The target is a DUF2147 domain-containing protein from Hymenobacter.

Target sequence: MHLFLLLWFLAFGGAESTPTAKAIVGRWQPADKRGTLEIYEHQGRFYGKVAGPTKPRRLDTHNPDPKLRTRPILGVVILQNFRYDGQGSWKDGTIYDPNSGNTYSCILKLRNANTLVVRGYLGISLLGRTVVWTRAH

Starting minibinder sequence: SLRNPYYDIKAFLQEVIERRKGALAAAESGATTLSEEEKAELRRALAKARRLARQEEEAEAEAERQ

This is the structural model for those sequences.
Amino acid sequence: MHLFLLLWFLAFGGAESTPTAKAIVGRWQPADKRGTLEIYEHQGRFYGKVAGPTKPRRLDTHNPDPKLRTRPILGVVILQNFRYDGQGSWKDGTIYDPNSGNTYSCILKLRNANTLVVRGYLGISLLGRTVVWTRAH
Amino acid sequence: SLRNPYYDIKAFLQEVIERRKGALAAAESGATTLSEEEKAELRRALAKARRLARQEEEAEAEAERQ
């Protein structure tokens, strides 16, 4: 039934110092360094917007809202509504994929000051995929 | 770009599919014990993941043609 809950704890490891809620604020990159995302706080929630590089005129053409389809990808908020849980994880948020217009559930965990663990999931959070982003300067 | 540079959605959906297939196989062979309701939930999640994976593939193919 919840066999995967144990794996989730093991996959994220034990963070021994508890970071502050604002510890994820800043610029982050995936392992291949192909893009930069800027994480920021707004009204007690956390968001991540595309900071580049992107093709200069790539638009958000598959967005489910027709009024948003002509906006540039640069500056689009792809991480939305994350809540800090007080214990090193930011939960209840989503990750938006401009390619398909689909949005998926997501959890973030700070492994250390410069390493952010990102888990997208569908339904049960333990059955998701985990990737690691590194802080950019 | 044609791929999401921050999170590989295709790889994500494939992992979701494989994990749910494995969980169902283990339950059906008797290696693990799941209720009928839990197995039904896994089947629904698997069907949804397959549907989303097809959508991602179609979206990527369309983008490459343009």
């Amino acid at each position: 039934m919840h066999l995967f809950l144990l794996l989730w704890f093991l996959a994220f490891g034990g963070a021994e110092s508890t970071p502050t809620a604002k510890a994820i604020v800043g610029r982050w990159q995936p392992a291949d360094k192909r893009g930069t995302l800027e994480i920021y706080e707004h009204q007690g929630r956390f968001y991540g917007k595309v900071a580049g590089p992107t093709k200069p005129r790539r638009l958000d053409t598959h967005n489910p809202d027709p009024k948003l389809r002509t906006r540039p990808i640069l500056g689009v908020v792809i991480l939305q509504n994350f809540r800090y849980d007080g214990q090193g994880s930011w939960k209840d948020g989503t990750i938006y994929d401009p390619n398909s217009g689909n949005t998926y559930s997501c959890i973030l965990k700070l492994r250390n000051a410069n390493t952010l663990v990102v888990r997208g999931y569908l339904g049960i959070s333990l059955l998701g995929r985990t990737v690691v982003w590194t802080r950019a300067h | 770009s044609l791929r999401n540079p921050y999170y590989d959605i295709k790889a994500f959906l494939q992992e979701v599919i494989e994990r749910r297939k494995g969980a169902l196989a283990a339950a059906e062979s008797g290696a693990t014990t799941l209720s009928e309701e839990e197995k039904a939930e896994l089947r629904r999640a698997l069907a949804k993941a397959r549907r989303l994976a097809r959508q991602e593939e179609e979206a990527e193919a369309e983008a490459e043609r343009q």

All structures and outcomes described here are computed predictions that have not been checked by experiment.

## Step 1: Y7H

Y7H gives a poorer predicted binder, and the starting design remains the parent. Tyr7, in the binder's N-terminal loop, lies against target Ile95, Val118, Gly120, Arg129 and Val131, and hydrogen bonds to the backbone of Gly120 and Arg129. With histidine there, the binder cannot be placed reliably. A smaller, more polar ring probably suits this largely nonpolar patch less well.

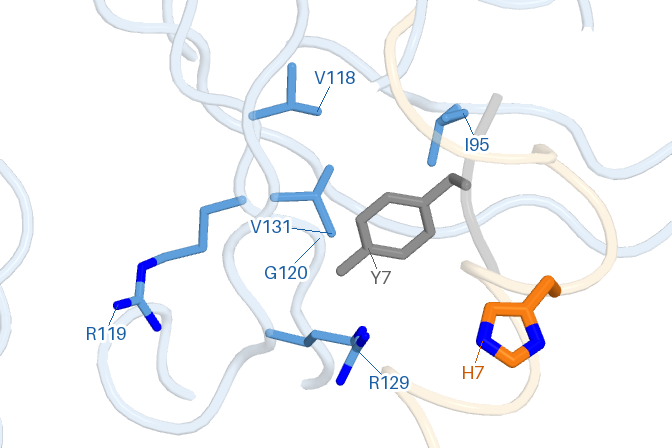
Y7H laid onto the parent's pose, with the old side chain in gray, the new one in orange and target residues, including Ile95, Val118 and Val131, in blue. Here and below, any dashes link polar atoms that lie close in one sampled model; the discussion ignores those that don't recur across predictions.

## Step 2: E15D

E15D brings a predicted gain and is carried forward. In the binder's first helix, Glu15 rests against target Arg129 and forms a salt bridge with it. Asp15 keeps the bridge without the packing, and binder Leu13 gains a contact with target Tyr104. The shorter acid may hold the same charge pair with less flexibility to give up.

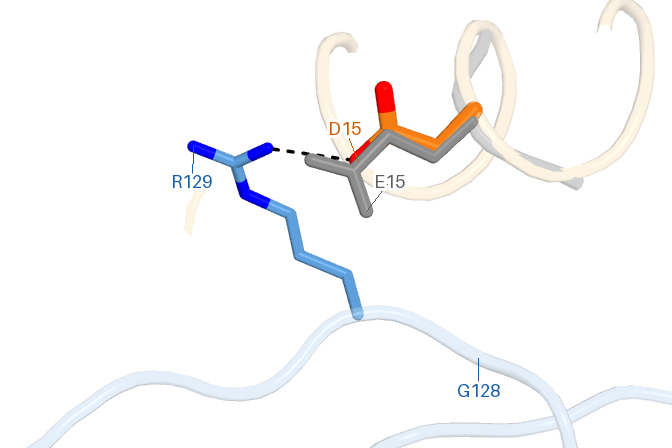
E15D beside target Gly128 and Arg129.

## Step 3: A59D

A59D is a predicted loss, so alanine stays. Ala59, in the binder's second helix, touches target Ser100, while the aspartate variant has no dependable modelled position. A charged group may be costly to shield from water at such close range, and it adds negative charge one turn from binder Glu56.

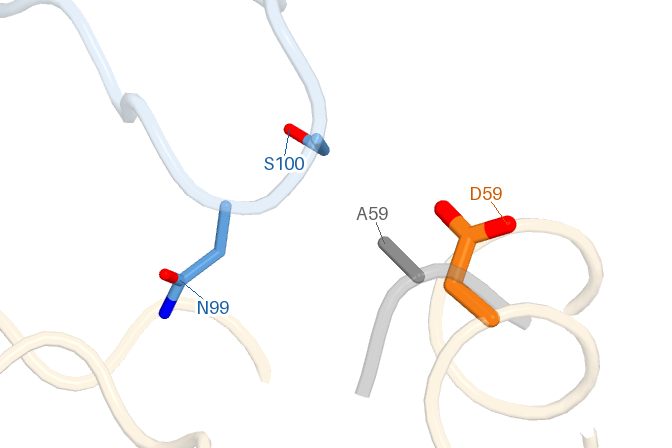
A59D with target Asn99 and Ser100.

## Step 4: R19Q

With R19Q, the design is a better predicted binder and becomes the parent. Arg19, in the binder's first helix, contacts target Gly128 and hydrogen bonds to its backbone. Gln19 keeps that bond and leans on target Leu127. Binder Phe12 and Asp15 gain packing against target Gly128 and Arg129, respectively, while binder Tyr6 and Tyr7 lose theirs against Ile78 and Arg129. A neutral hydrogen bonding group plausibly fits better than a positive one near target Arg119 and Arg129.

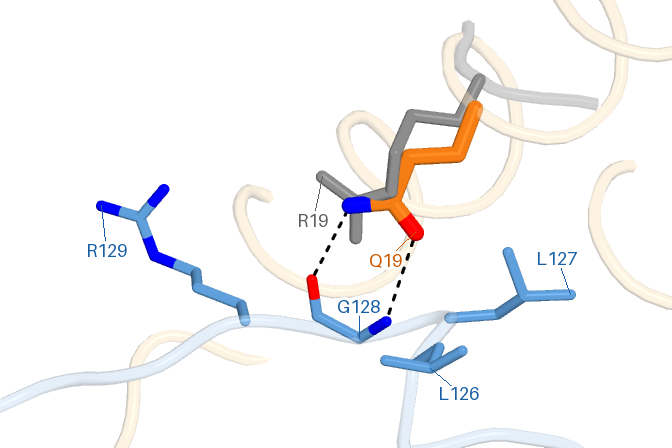
R19Q alongside target Leu126, Leu127, Gly128 and Arg129.

## Step 5: L13F

L13F causes a large predicted loss and is dropped. Leu13, in the binder's first helix, meets target Tyr104 in the parent. With phenylalanine, the model finds no convincing arrangement of the complex. Both side chains are hydrophobic, so the likely difficulty is shape: a broad, rigid ring may not fit where leucine does.

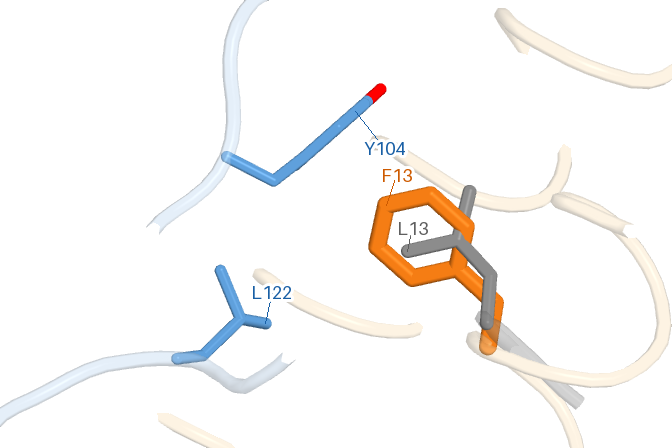
L13F near target Tyr104 and Leu122.

## Step 6: F12R

F12R makes a far poorer predicted binder, and the parent stands. From the binder's first helix, Phe12 spreads across target Tyr104, Gly120, Tyr121, Gly128 and Arg129. Where the arginine variant would sit is uncertain. The change probably costs a flat nonpolar face that suits the target's glycines and tyrosines, while bringing a positive charge toward Arg129.

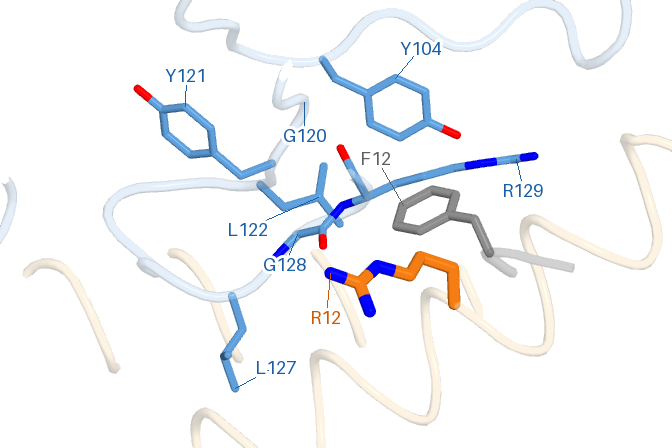
F12R among target residues including Tyr104, Gly120, Tyr121 and Arg129.

## Step 7: Y7A

A large predicted loss follows from Y7A, which is not kept. The parent's Tyr7 reaches from its loop to target Ile95, Val118, Gly120 and Val131, and bonds to the backbone of Gly120 and Arg129. The alanine variant yields no trustworthy complex. A methyl group would presumably leave most of this patch uncovered.

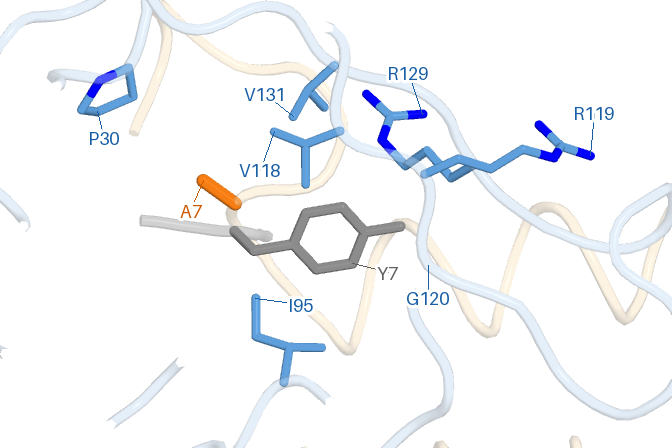
Y7A laid onto the parent's pose, with target residues including Ile95, Val118, Gly120 and Val131.

## Step 8: L2H+A45L

L2H+A45L gives a predicted gain, and both changes enter the parent. In the binder's N-terminal loop, His2 makes the same backbone hydrogen bond to target Asn99 that Leu2 did. In the second helix, Ala45 has no consistent contact, whereas Leu45 reaches target Gly123. Binder Tyr6 also regains target Ile78, and binder Leu52 picks up target Tyr104. The longer reach of leucine is a plausible explanation, but neither change is tested alone, so the gain belongs to the pair.

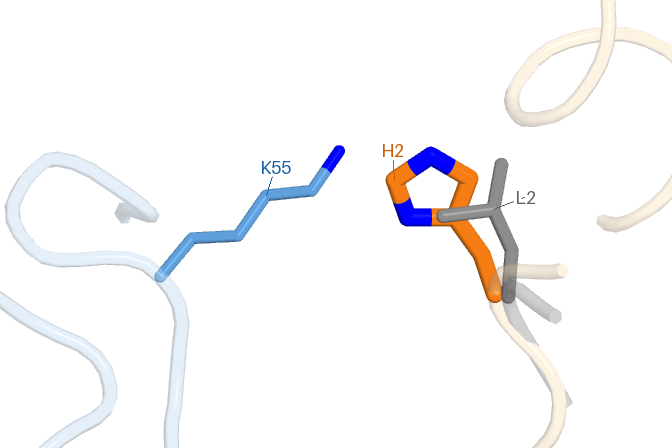
L2H with target Lys55.

## Step 9: R20I

R20I produces a large predicted gain and is carried forward. Arg20, in the binder's first helix, hydrogen bonds to the backbone of target Leu122 and lies against Leu127. Ile20 keeps only the Leu127 contact. Binder Val16 now joins it on Leu127, binder Leu52 trades target Leu122 for Asn102, and binder Ala59 meets target Asn99. Binder Tyr6 loses target Ile78.

This target loop is rich in leucine, so a compact hydrophobic neighbor probably suits it better than a long, charged one. Giving up a hydrogen bond can be worthwhile when the new side chain matches its surroundings.

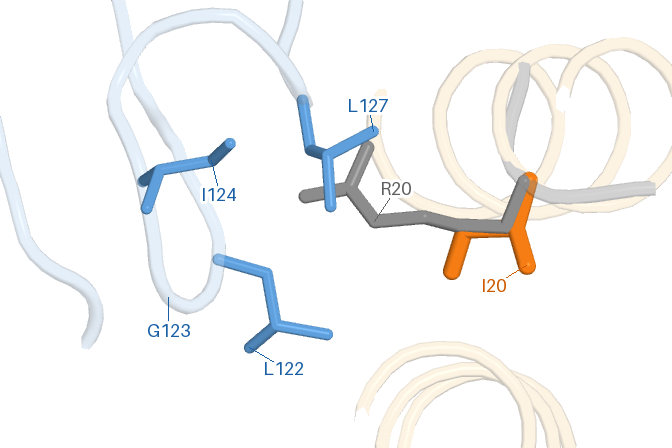
R20I beside target Leu122, Gly123, Ile124 and Leu127.

## Step 10: Q14E

Q14E leaves predicted binding about the same, and the parent keeps glutamine. Neither Gln14 nor Glu14, in the binder's first helix, makes a lasting contact with the target, which probably explains why the added charge matters so little.

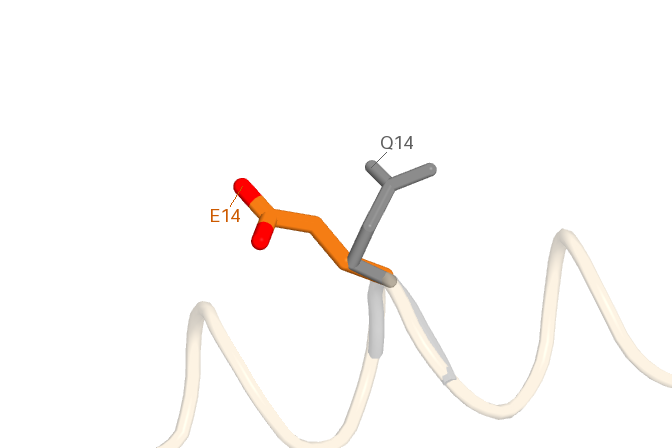
Q14E, with no target residue close enough to be drawn.

## Step 11: D15Y

The D15Y variant is a poorer predicted binder and is set aside. Binder Asp15 both touches target Arg129 and forms a salt bridge with it. Tyr15 lies against Gly128 and Arg129 but cannot pair charges. Along the first helix, Val16 gains target Gly128 and Gln19 bonds to the backbone of target Leu126, while in the second, Leu45 and Ala59 lose target Leu122 and Asn99. The salt bridge appears to be worth more than the added contact surface.

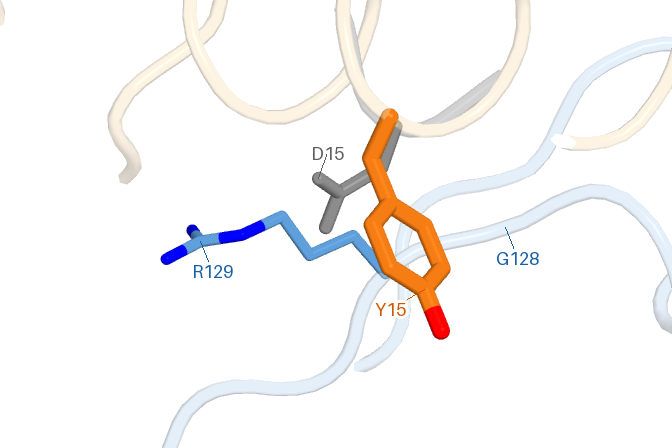
D15Y next to target Gly128 and Arg129.

## Step 12: Y7F

Predicted binding is essentially unchanged by Y7F, so tyrosine stays. In the binder's loop, Phe7 still covers target Ile95, Gly120 and Val131, and touches Arg129 in place of Val118. Tyrosine's hydrogen bonds to the target backbone disappear, as does the packing of binder Asp15 and Ala59 against target Arg129 and Asn99. Taken with histidine and alanine, this suggests that nonpolar bulk matters more here than the hydroxyl.

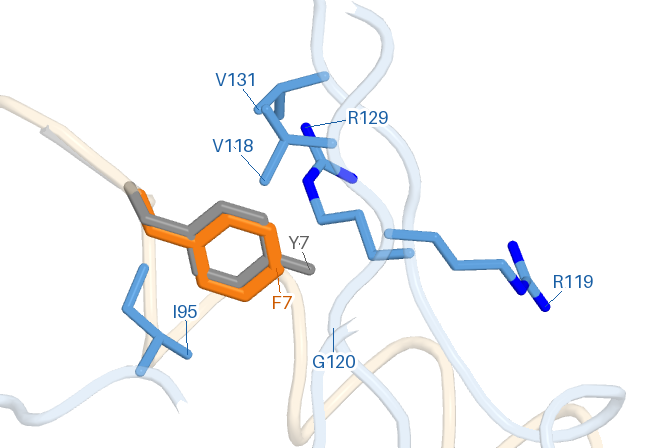
Y7F among target residues including Ile95, Gly120, Arg129 and Val131.

## Step 13: Y6H+Y7N

Y6H+Y7N leads to a large predicted loss, and neither change is kept. In the parent's loop, Tyr6 nestles against target Gly35, Thr36, Leu37 and Val50, with its backbone bonded to Trp133, while Tyr7 occupies the patch around target Ile95 and Val118. The model cannot settle the variant on the target. Smaller, more polar side chains probably serve these surfaces poorly, though the share due to position 6 cannot be separated out.

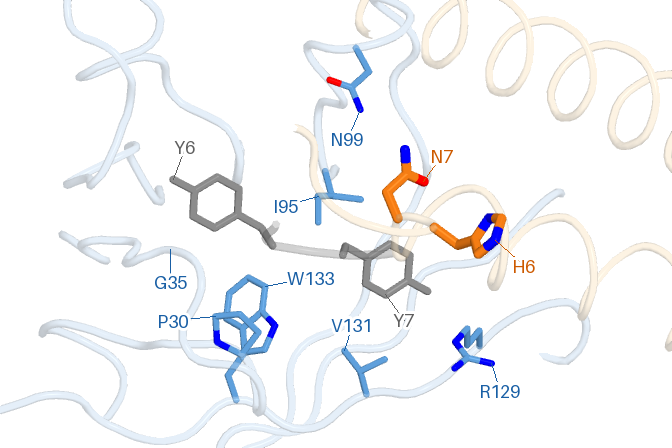
Y6H+Y7N laid onto the parent's pose, with target residues including Gly35, Ile95, Val131 and Trp133.

## Step 14: V16S

V16S gives a poorer predicted binder, and valine remains. Val16, in the binder's first helix, sits against target Leu122 and Leu127, whereas Ser16 only grazes them and Gly128. Binder Leu45 and Leu52 also lose target Leu122 and Asn102. Binder Arg3 is no longer close to the like-charged target Arg34, but any relief is not enough. As at position 20, the target's leucines seem to favor a hydrophobic partner.

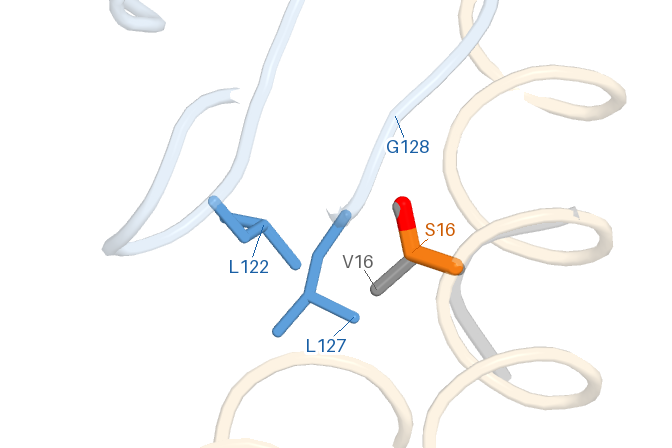
V16S with target Leu122, Leu127 and Gly128.

## Step 15: N4H+A11Q

N4H+A11Q is about neutral for predicted binding and is not adopted. In the binder's loop, Asn4 hydrogen bonds to target Asp97, while His4 rests on Ile95 and Asp97 and bonds to the backbone of Tyr96. In the first helix, Gln11 touches target Arg129 as Ala11 does. Binder Tyr6 gains packing with target Trp133, but binder Pro5 and Asp15 lose theirs with Arg34 and Arg129, and binder Glu56 loses its bond to target Ser100. These exchanges may roughly cancel.

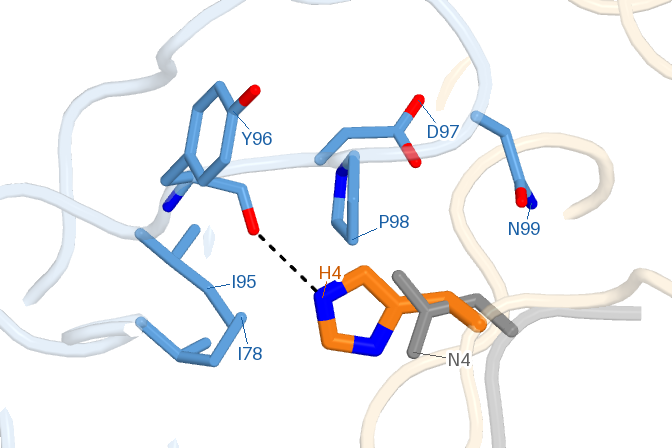
N4H near target residues including Ile95, Tyr96 and Asp97.

## Step 16: I9H+A49Q

With I9H+A49Q, the design is a far poorer predicted binder, and the parent is retained. Ile9, in the binder's first helix, presses against target Asp97 and Tyr104. His9 contacts Ser100, Asn102 and Tyr104, hydrogen bonds to Asn102 and Tyr104, and bonds through its backbone to Asp97. Position 49, in the second helix, only brushes target Leu122 with either side chain. The binder's loop gains packing with target Ile78, Asp97 and Tyr104, but binder Leu45 loses Leu122 and Gly123.

The contacts do not readily explain so large a loss. Burying a polar ring or dislodging Leu45 could contribute, but neither change can be blamed alone.

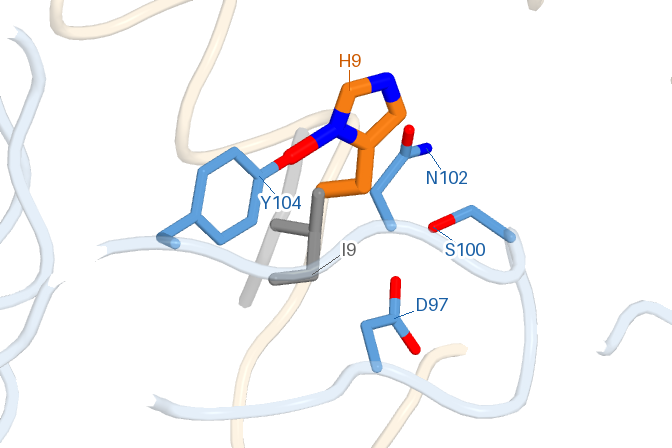
I9H with target Asp97, Ser100, Asn102 and Tyr104.

## Step 17: Y7M+L52F

Y7M+L52F comes out about level with the parent in predicted binding and is not carried forward. Of the target contacts made by binder Tyr7, Met7 keeps only the packing against Gly120. In the second helix, Phe52 touches target Asn102 and Tyr104 just as Leu52 does. Binder Pro5 and Tyr6 gain packing with target Gly35 and Trp133, while binder Asp15 loses its packing with Arg129. Methionine may be large and nonpolar enough to stand in for the ring, although Phe52 could be masking a cost.

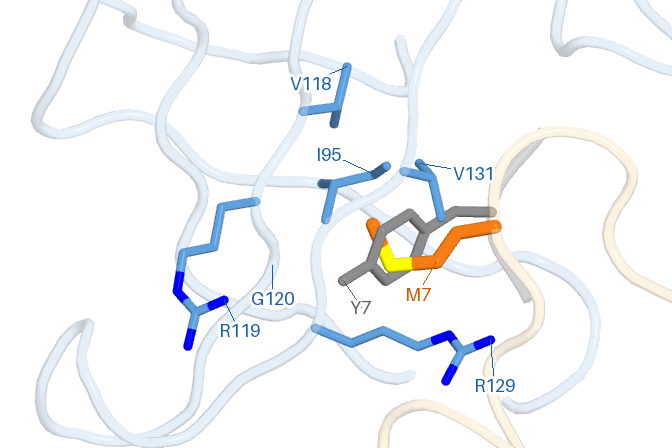
Y7M among target residues including Ile95, Val118, Gly120 and Val131.

## The final design and what the target favors

The best design in the series is the parent from step 9, carrying L2H+E15D+R19Q+R20I+A45L. It is a far better predicted binder than the starting design, and its interface is modelled with confidence.

Final sequence: SHRNPYYDIKAFLQDVIEQIKGALAAAESGATTLSEEEKAELRRLLAKARRLARQEEEAEAEAERQ

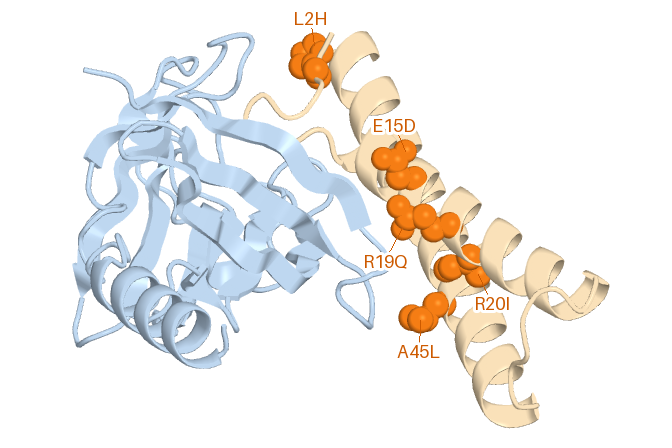
The whole final complex, with the target in pale blue, the binder in pale orange and the side chains that differ from the start as orange spheres.

The predictions favor large, mostly nonpolar side chains against the target's strands: binder Tyr6 on target Leu37 and Val50, Tyr7 on Ile95, Val118 and Val131, and Phe12 on Tyr104, Gly120 and Tyr121. Phenylalanine serves about as well at position 7. The target loop bearing Leu122 and Leu127 is best met by aliphatic residues, namely binder Val16, Ile20 and possibly Leu45. Near target Arg129, the preferred binder residues are a short acid at position 15 and a neutral amide at 19. Binder Ile9 also looks worth keeping, though it, Tyr6 and Leu45 are tested only in paired changes.

The predictions disfavor small or more polar replacements at binder positions 7 and 16, arginine at 12, 19 and 20, aromatic rings at 13 and 15, and aspartate at 59. Across this interface, matching a side chain's size and polarity to the target surface appears to matter more than adding hydrogen bonds.